# Interface edits in a minibinder against a toluene tolerance protein

Phe107 projects from a helix of the target, the toluene tolerance protein of a Gammaproteobacteria bacterium, into a site that mixes nonpolar and charged side chains. A 79-residue minibinder covers this site with its second and third helices and the loop preceding helix 2. All structures and binding outcomes here are computed from models of the complex, not measured.

Target sequence: MKSKFIFFILFLLPFVNQAAFGDEPKATNPQMLIQTTTDEMLRQLGNNKEAIAEDSSIVMNIVEKLLIPHFAANTISRKVLGKHAKTITDEQKKKFSAAFRFYMVRFYSNAFSAYDDETIEYRSAPEYIGKKKVTIKTKLIQSGSKPVAIDYRMQRSGDSWKIIDLKIEGISMVISNRTQFGNKISQDGIDTVIAKLEYKNKKAQSHE

Starting binder: DDDDEKNFLKLLEETKSFLKKLKKSNDIDYYVQEVLAEKIVNDLEKAKSESSSEEAKKKRKDLYLKYSRLLKILIKMYY

This is the structural model for those sequences.
Amino acid sequence: MKSKFIFFILFLLPFVNQAAFGDEPKATNPQMLIQTTTDEMLRQLGNNKEAIAEDSSIVMNIVEKLLIPHFAANTISRKVLGKHAKTITDEQKKKFSAAFRFYMVRFYSNAFSAYDDETIEYRSAPEYIGKKKVTIKTKLIQSGSKPVAIDYRMQRSGDSWKIIDLKIEGISMVISNRTQFGNKISQDGIDTVIAKLEYKNKKAQSHE
Amino acid sequence: DDDDEKNFLKLLEETKSFLKKLKKSNDIDYYVQEVLAEKIVNDLEKAKSESSSEEAKKKRKDLYLKYSRLLKILIKMYY
């Protein structure tokens, strides 16, 4: 029951012609961006299943290369810092942003590693022309289960779009991280939180 | 039916147990799972307190069918 992943193989054929799309006009459809990104992620994971079993760092490489560039990582890290962004130095903000970016690599790698036989349904085709922000509504479907809502909040970025938030059953990932990291920063200070993130990131890269 | 209600209550207890483990770990890697597990607990507790009507029982079954899979994903990510 993987037919919905397969019907987008035609979009991969344009990747063979990426040079021809190097300066394409950018009224890019934000739903198609999410759909093609997710489909390619799942295809790469499926095609590398045995290699991943021997070296789990392959999942992080796929996520970092294919998924994370579509996130507005600097915007998200500033939102996660919340009120603390106004009281820390520019150097501390840069270090937090870099550490949080790789935290996102690790988080989504774990999420995609937990993926099994679910399909993704794209329920909305929102009007996006002339908009600065749109929400792409999707549902995670598994036989014998009720759908799980996964919504992407997108922001216009030049002629394309970046993900600025992801909601699972109405729970914002940005707000969730802001609450938890914000509390930890208040308790332990920004430098300690940065160091803990960097330690976790380095550990994941060493142990794969 | 009675099996659906038993499955609902089992899911609630499993999610509460997992949430307790996440909170005890106090690990930055599980911040999002903690928030999601807490939402699941809150939604199930609210539905548990509702009546024994067929509408309420159907709502509880729908929540079980949705959150059972979500909880399994969150637990798998904990590894």

Each variant is made from the best design so far, the incumbent, and compared with it.

(1) I28M with V35D, placed in the starting design, seems favorable to predicted binding. In the binder's loop, Met28 keeps isoleucine's contacts with target Phe181, Lys196, Leu197 and Lys200 and adds a backbone hydrogen bond to Tyr103. On helix 2, valine only rests against target Ser176, whereas Asp35 hydrogen-bonds to Ser176 and Gln180. A carboxylate plausibly suits these polar neighbors, although either edit could supply the gain. Both are carried forward.

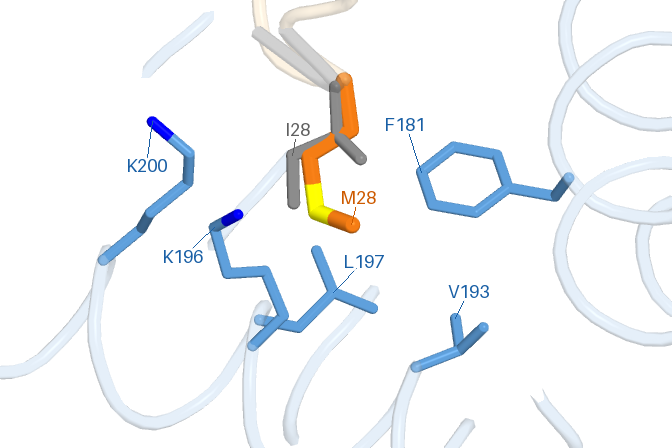
I28M beside target Phe181, Lys196, Leu197 and Lys200, with the old side chain gray, the new one orange and target residues blue. Throughout, dashed lines are the polar contacts of just the one model drawn; only those that persist from model to model count as bonds in the text.

(2) D1S with V32I is likely a wash for modeled binding. The binder's first residue has no lasting target contact in either form. On helix 2, Ile32 retains valine's contacts with target Phe107 and Met173 and also reaches Asn177, so the extra carbon appears to be tolerated. The incumbent stays.

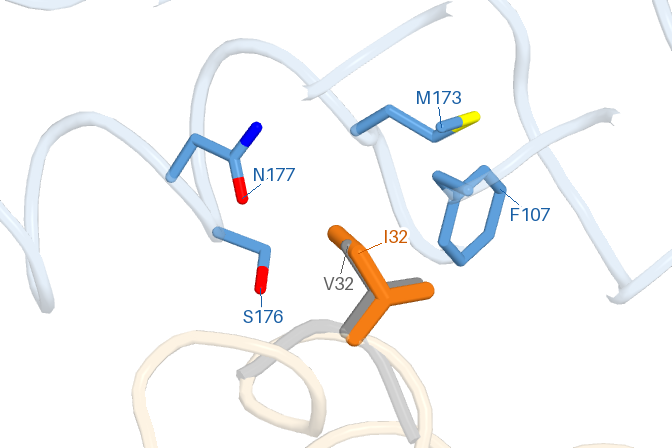
V32I with target Phe107, Met173, Ser176 and Asn177.

(3) For D27Y with R69Y, the predicted call is no difference. Tyr27 gives up the binder loop's salt bridge to target Lys200. On helix 3, Tyr69 trades arginine's salt bridge to target Glu118 for a hydrogen bond, loses the hydrogen bond to Gln142, and spreads onto Leu140, Ser145 and Val148. Broader packing may offset the lost charge pairs. Neither edit is kept.

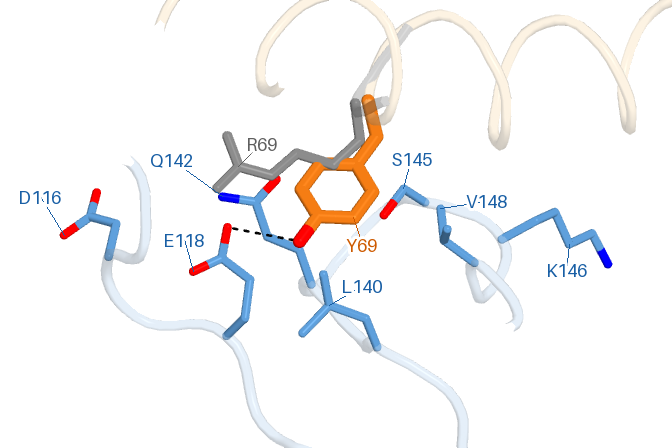
R69Y with target Glu118, Leu140, Gln142, Ser145 and Val148.

(4) Against the incumbent, Y31N with L70G is predicted to bind far more weakly. Tyr31 on binder helix 2 lies against target Gln180 and Phe181; asparagine forms hydrogen bonds to Ser176 and Asn177 but leaves Phe181. On helix 3, Gly70 loses leucine's contact with target Val148 and may also destabilize the helix. The new polar contacts apparently cannot make up for these losses, and the variant is dropped.

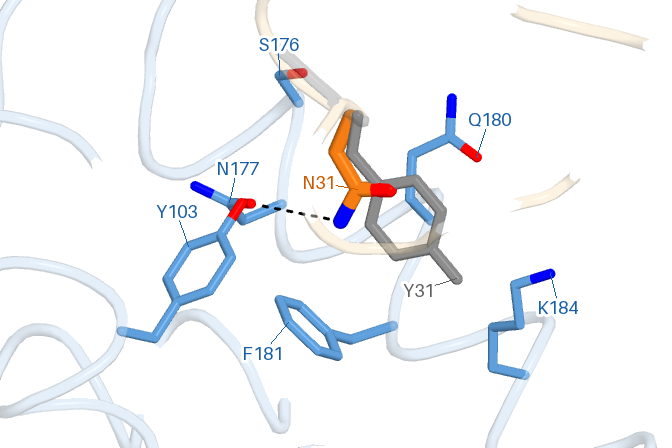
Y31N with target Ser176, Asn177, Gln180 and Phe181.

(5) Predicted affinity for D62E with Y67E is compromised. Both edits lie on helix 3. Glu62 still touches target Lys146 but lacks aspartate's salt bridge, suggesting that reach matters as well as charge. Binder Tyr67 only grazes target Glu169, and a glutamate in its place makes no stable contact and might be repelled. The incumbent is retained.

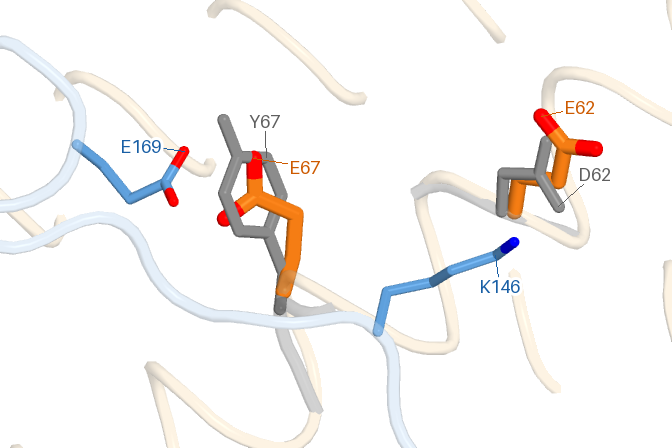
D62E and Y67E with target Lys146 and Glu169.

(6) In the incumbent, D27S with L70H appears strongly unfavorable to computed binding. Binder Ser27 cannot maintain the salt bridge to target Lys200. Binder His70 only skims target Val148, Ile168 and Glu169, whereas leucine sits against Val148. A polar ring may be a poor partner for that valine, but the lost charge pair could matter as much. Both edits are discarded.

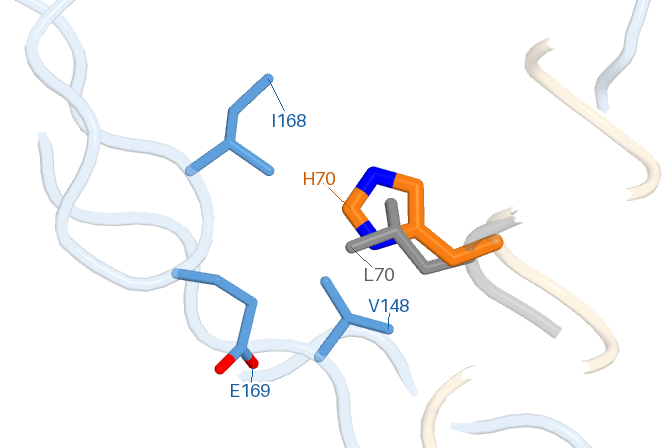
L70H with target Val148, Ile168 and Glu169.

(7) K76R with M77L is likely a large setback for predicted binding. Near the end of binder helix 3, Met77 contacts target Phe107, Asn110 and Ala111. Leucine keeps Asn110 and picks up Ala114 but loses the others, perhaps because its branched side chain lacks methionine's flexible reach. Binder Arg76 also meets target Ala114 more loosely than lysine does. The incumbent stands.

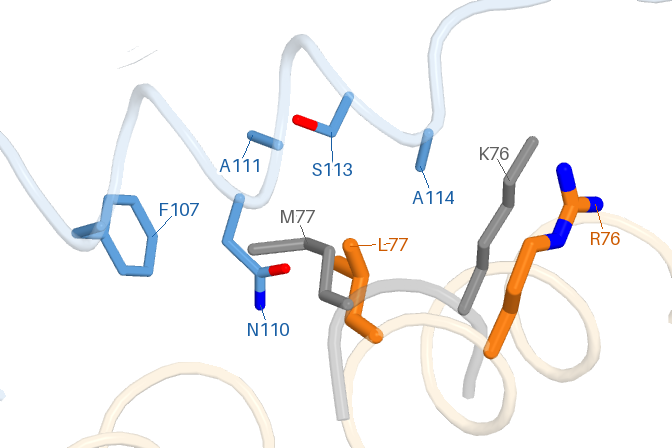
M77L and K76R with target Phe107, Asn110, Ala111 and Ala114.

(8) The computed call on D35V with L65E is worse. Restoring valine at binder position 35 removes the hydrogen bonds to target Ser176 and Gln180. On helix 3, Glu65 loses leucine's contact with target Ser145 and touches Lys146 without forming a salt bridge. The result is consistent with a useful role for binder Asp35, though it does not isolate one. Neither edit is adopted.

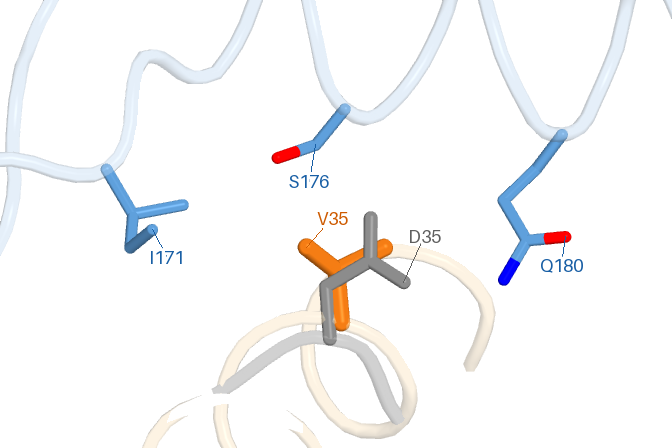
D35V with target Ile171, Ser176 and Gln180.

(9) Relative to the incumbent, L36I with K39I gives much weaker modeled binding. Both helix 2 positions still touch target Ile171, but Ile36 loses target Ile168 and Ile39 loses target Glu169. Nearby, binder Asp35 no longer hydrogen-bonds to target Gln180. Isoleucine branches close to the backbone and may be unable to extend across this surface as leucine and lysine do. The variant is set aside.

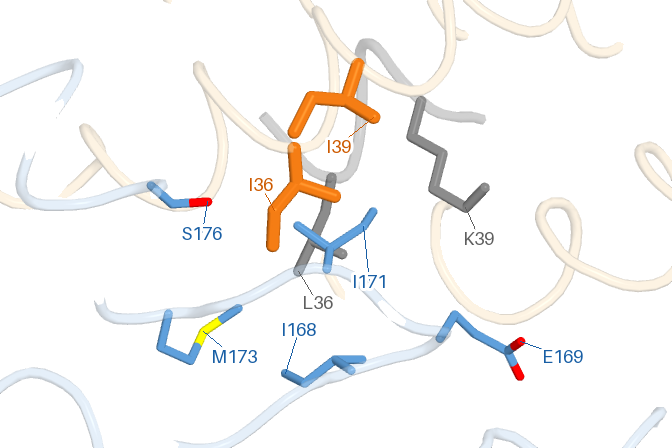
L36I and K39I with target Ile168, Glu169 and Ile171.

(10) Expected affinity for V32I with Q33A is essentially unaltered. Binder Ile32 again adds target Asn177 to its contacts with Phe107 and Met173. Its helix 2 neighbor Gln33 only brushes target Phe107, so alanine probably removes little of value. The incumbent is unchanged.

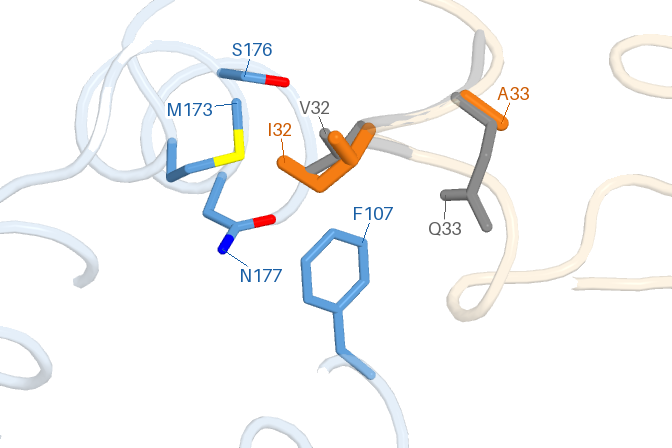
V32I and Q33A with target Phe107, Met173 and Asn177.

(11) V32I with Q33I seems inconsequential for predicted binding. Binder Ile32 behaves as before, and Ile33 finds no consistent partner on the target. With glutamine, alanine and isoleucine giving similar results, position 33 appears peripheral. These edits are not retained.

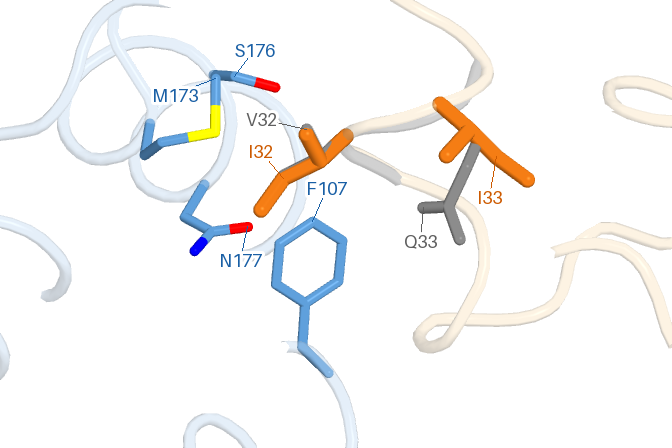
V32I and Q33I with target Phe107, Met173 and Asn177.

(12) D35E with L36H is predicted to be a major setback. The longer Glu35 keeps the binder's hydrogen bond to target Ser176 but not to Gln180. Binder His36 still contacts target Ile168 and Ile171 and even hydrogen-bonds to the Ile168 backbone. Burying a polar ring against these isoleucines may cost more than that bond returns, though the effects of the two edits cannot be separated. The incumbent holds.

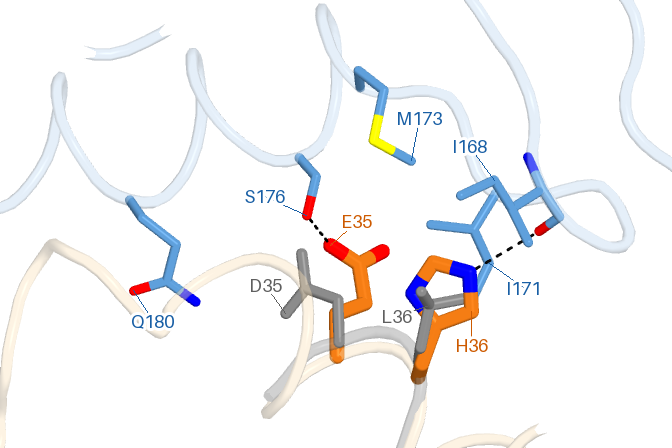
D35E and L36H with target Ile168, Ile171, Ser176 and Gln180.

(13) For V32I with R69F, the modeled call is better. Binder Phe69 gives up arginine's salt bridge to target Glu118 and hydrogen bond to Gln142, yet stays against both and extends over Leu140, Ile141, Ser145 and Val148. Binder Lys66 gains contacts with target Lys146 and Pro147, while Ile32 has the same partners as valine. Because earlier variants containing V32I are neutral, the aromatic ring on this partly nonpolar patch is the likelier source of the gain. The variant, with both edits, becomes the incumbent.

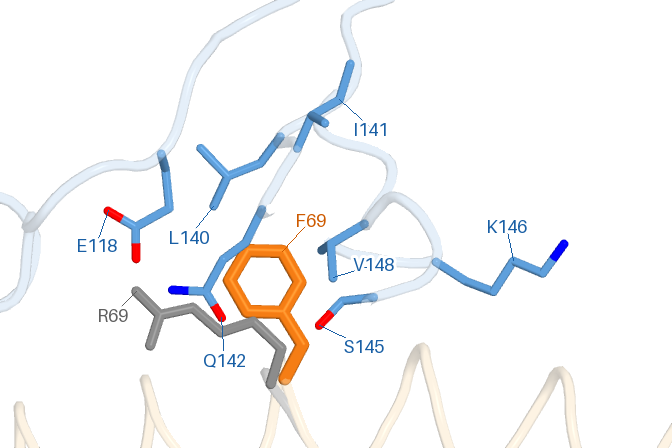
R69F with target Glu118, Leu140, Ile141, Gln142, Ser145 and Val148.

(14) Compared with the new incumbent, D29N with D62Q is expected to bind more weakly. In the binder's loop, Asp29 forms salt bridges with target Arg106 and Lys200, whereas asparagine only hydrogen-bonds to Arg106. Binder Gln62 likewise replaces the salt bridge to target Lys146 with a hydrogen bond. Neutral amides seem to be poorer partners at one or both of these basic spots, and the aspartates remain.

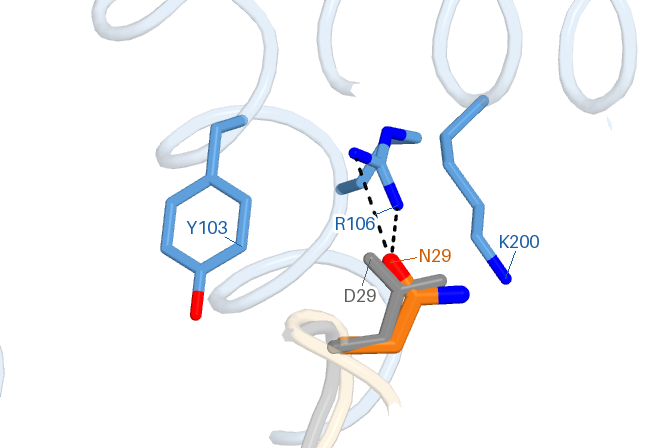
D29N with target Tyr103, Arg106 and Lys200.

(15) Computed affinity for D62L with F69Y is reduced. Binder Leu62 touches target Lys146 but cannot pair with its charge. Binder Tyr69 gains a hydrogen bond to target Glu118 and loses contact with Ile141. Each replacement of binder Asp62 breaks the salt bridge and accompanies a poorer result, which suggests that the bridge matters, although a second edit is always present. The incumbent is kept.

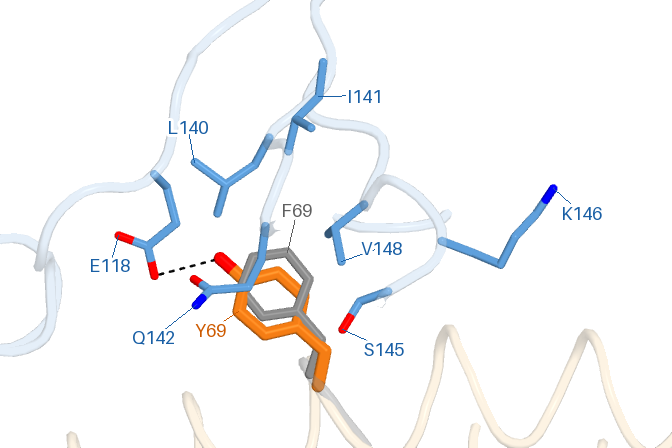
F69Y with target Glu118, Leu140, Ile141, Gln142 and Val148.

(16) Placed in the incumbent, S25E with S51G appears to make little difference to modeled binding. Binder position 25 lies in helix 1 and position 51 in a loop. Neither steadily engages the target before or after editing, which probably explains the result, and neither edit is carried forward.

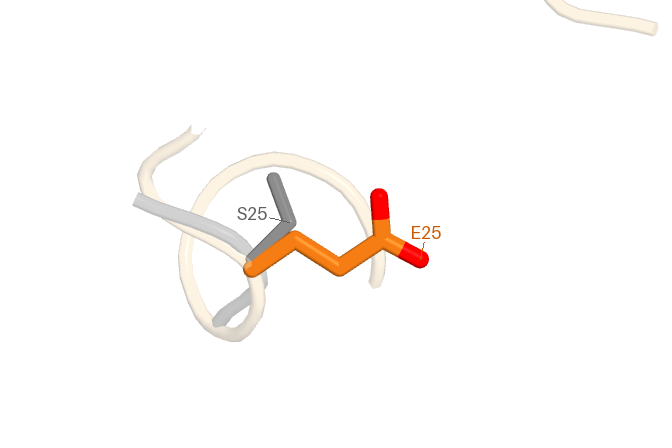
S25E on the binder, with no target residue close enough to be drawn.

The best design overall is variant 13, which carries I28M, V32I, V35D and R69F and is predicted to bind far better than the starting design.

Final binder: DDDDEKNFLKLLEETKSFLKKLKKSNDMDYYIQEDLAEKIVNDLEKAKSESSSEEAKKKRKDLYLKYSFLLKILIKMYY

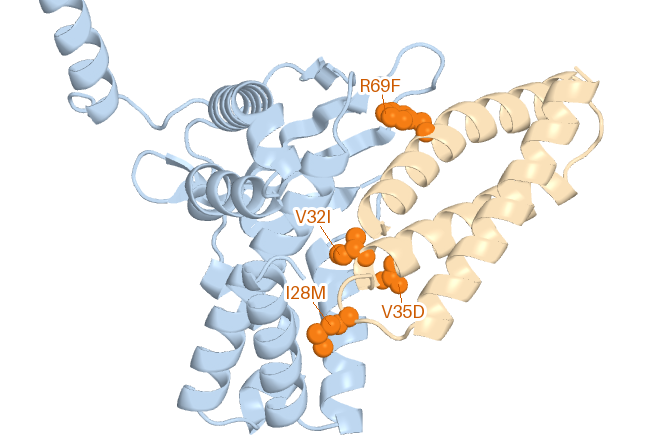
The whole final complex, with the target pale blue, the binder pale orange and the side chains that differ from the start as orange spheres.

Against this target, the predictions favor broad nonpolar packing supported by short acidic side chains, although paired edits leave each individual role an inference. On binder helix 3, they favor phenylalanine at 69 over target Leu140, Ile141 and Val148, leucine at 70 against Val148, and methionine at 77 reaching Phe107. In the binder's loop and helix 2, they favor methionine at 28 and tyrosine at 31 against target Phe181, valine or isoleucine at 32 against Phe107 and Met173, and leucine at 36 on Ile168 and Ile171.

Among polar contacts, they favor aspartates at binder positions 27, 29 and 62, facing target Lys200, Arg106 and Lys146, and at 35 beside target Ser176 and Gln180. Binder Lys39, Leu65 and Lys76 are best retained, while positions 1, 25, 33 and 51 appear tolerant. The predictions argue against neutralizing or lengthening the interface aspartates, and against shrinking the packing residues, changing leucine or methionine to a differently branched side chain, or making those positions polar, even when a new hydrogen bond results.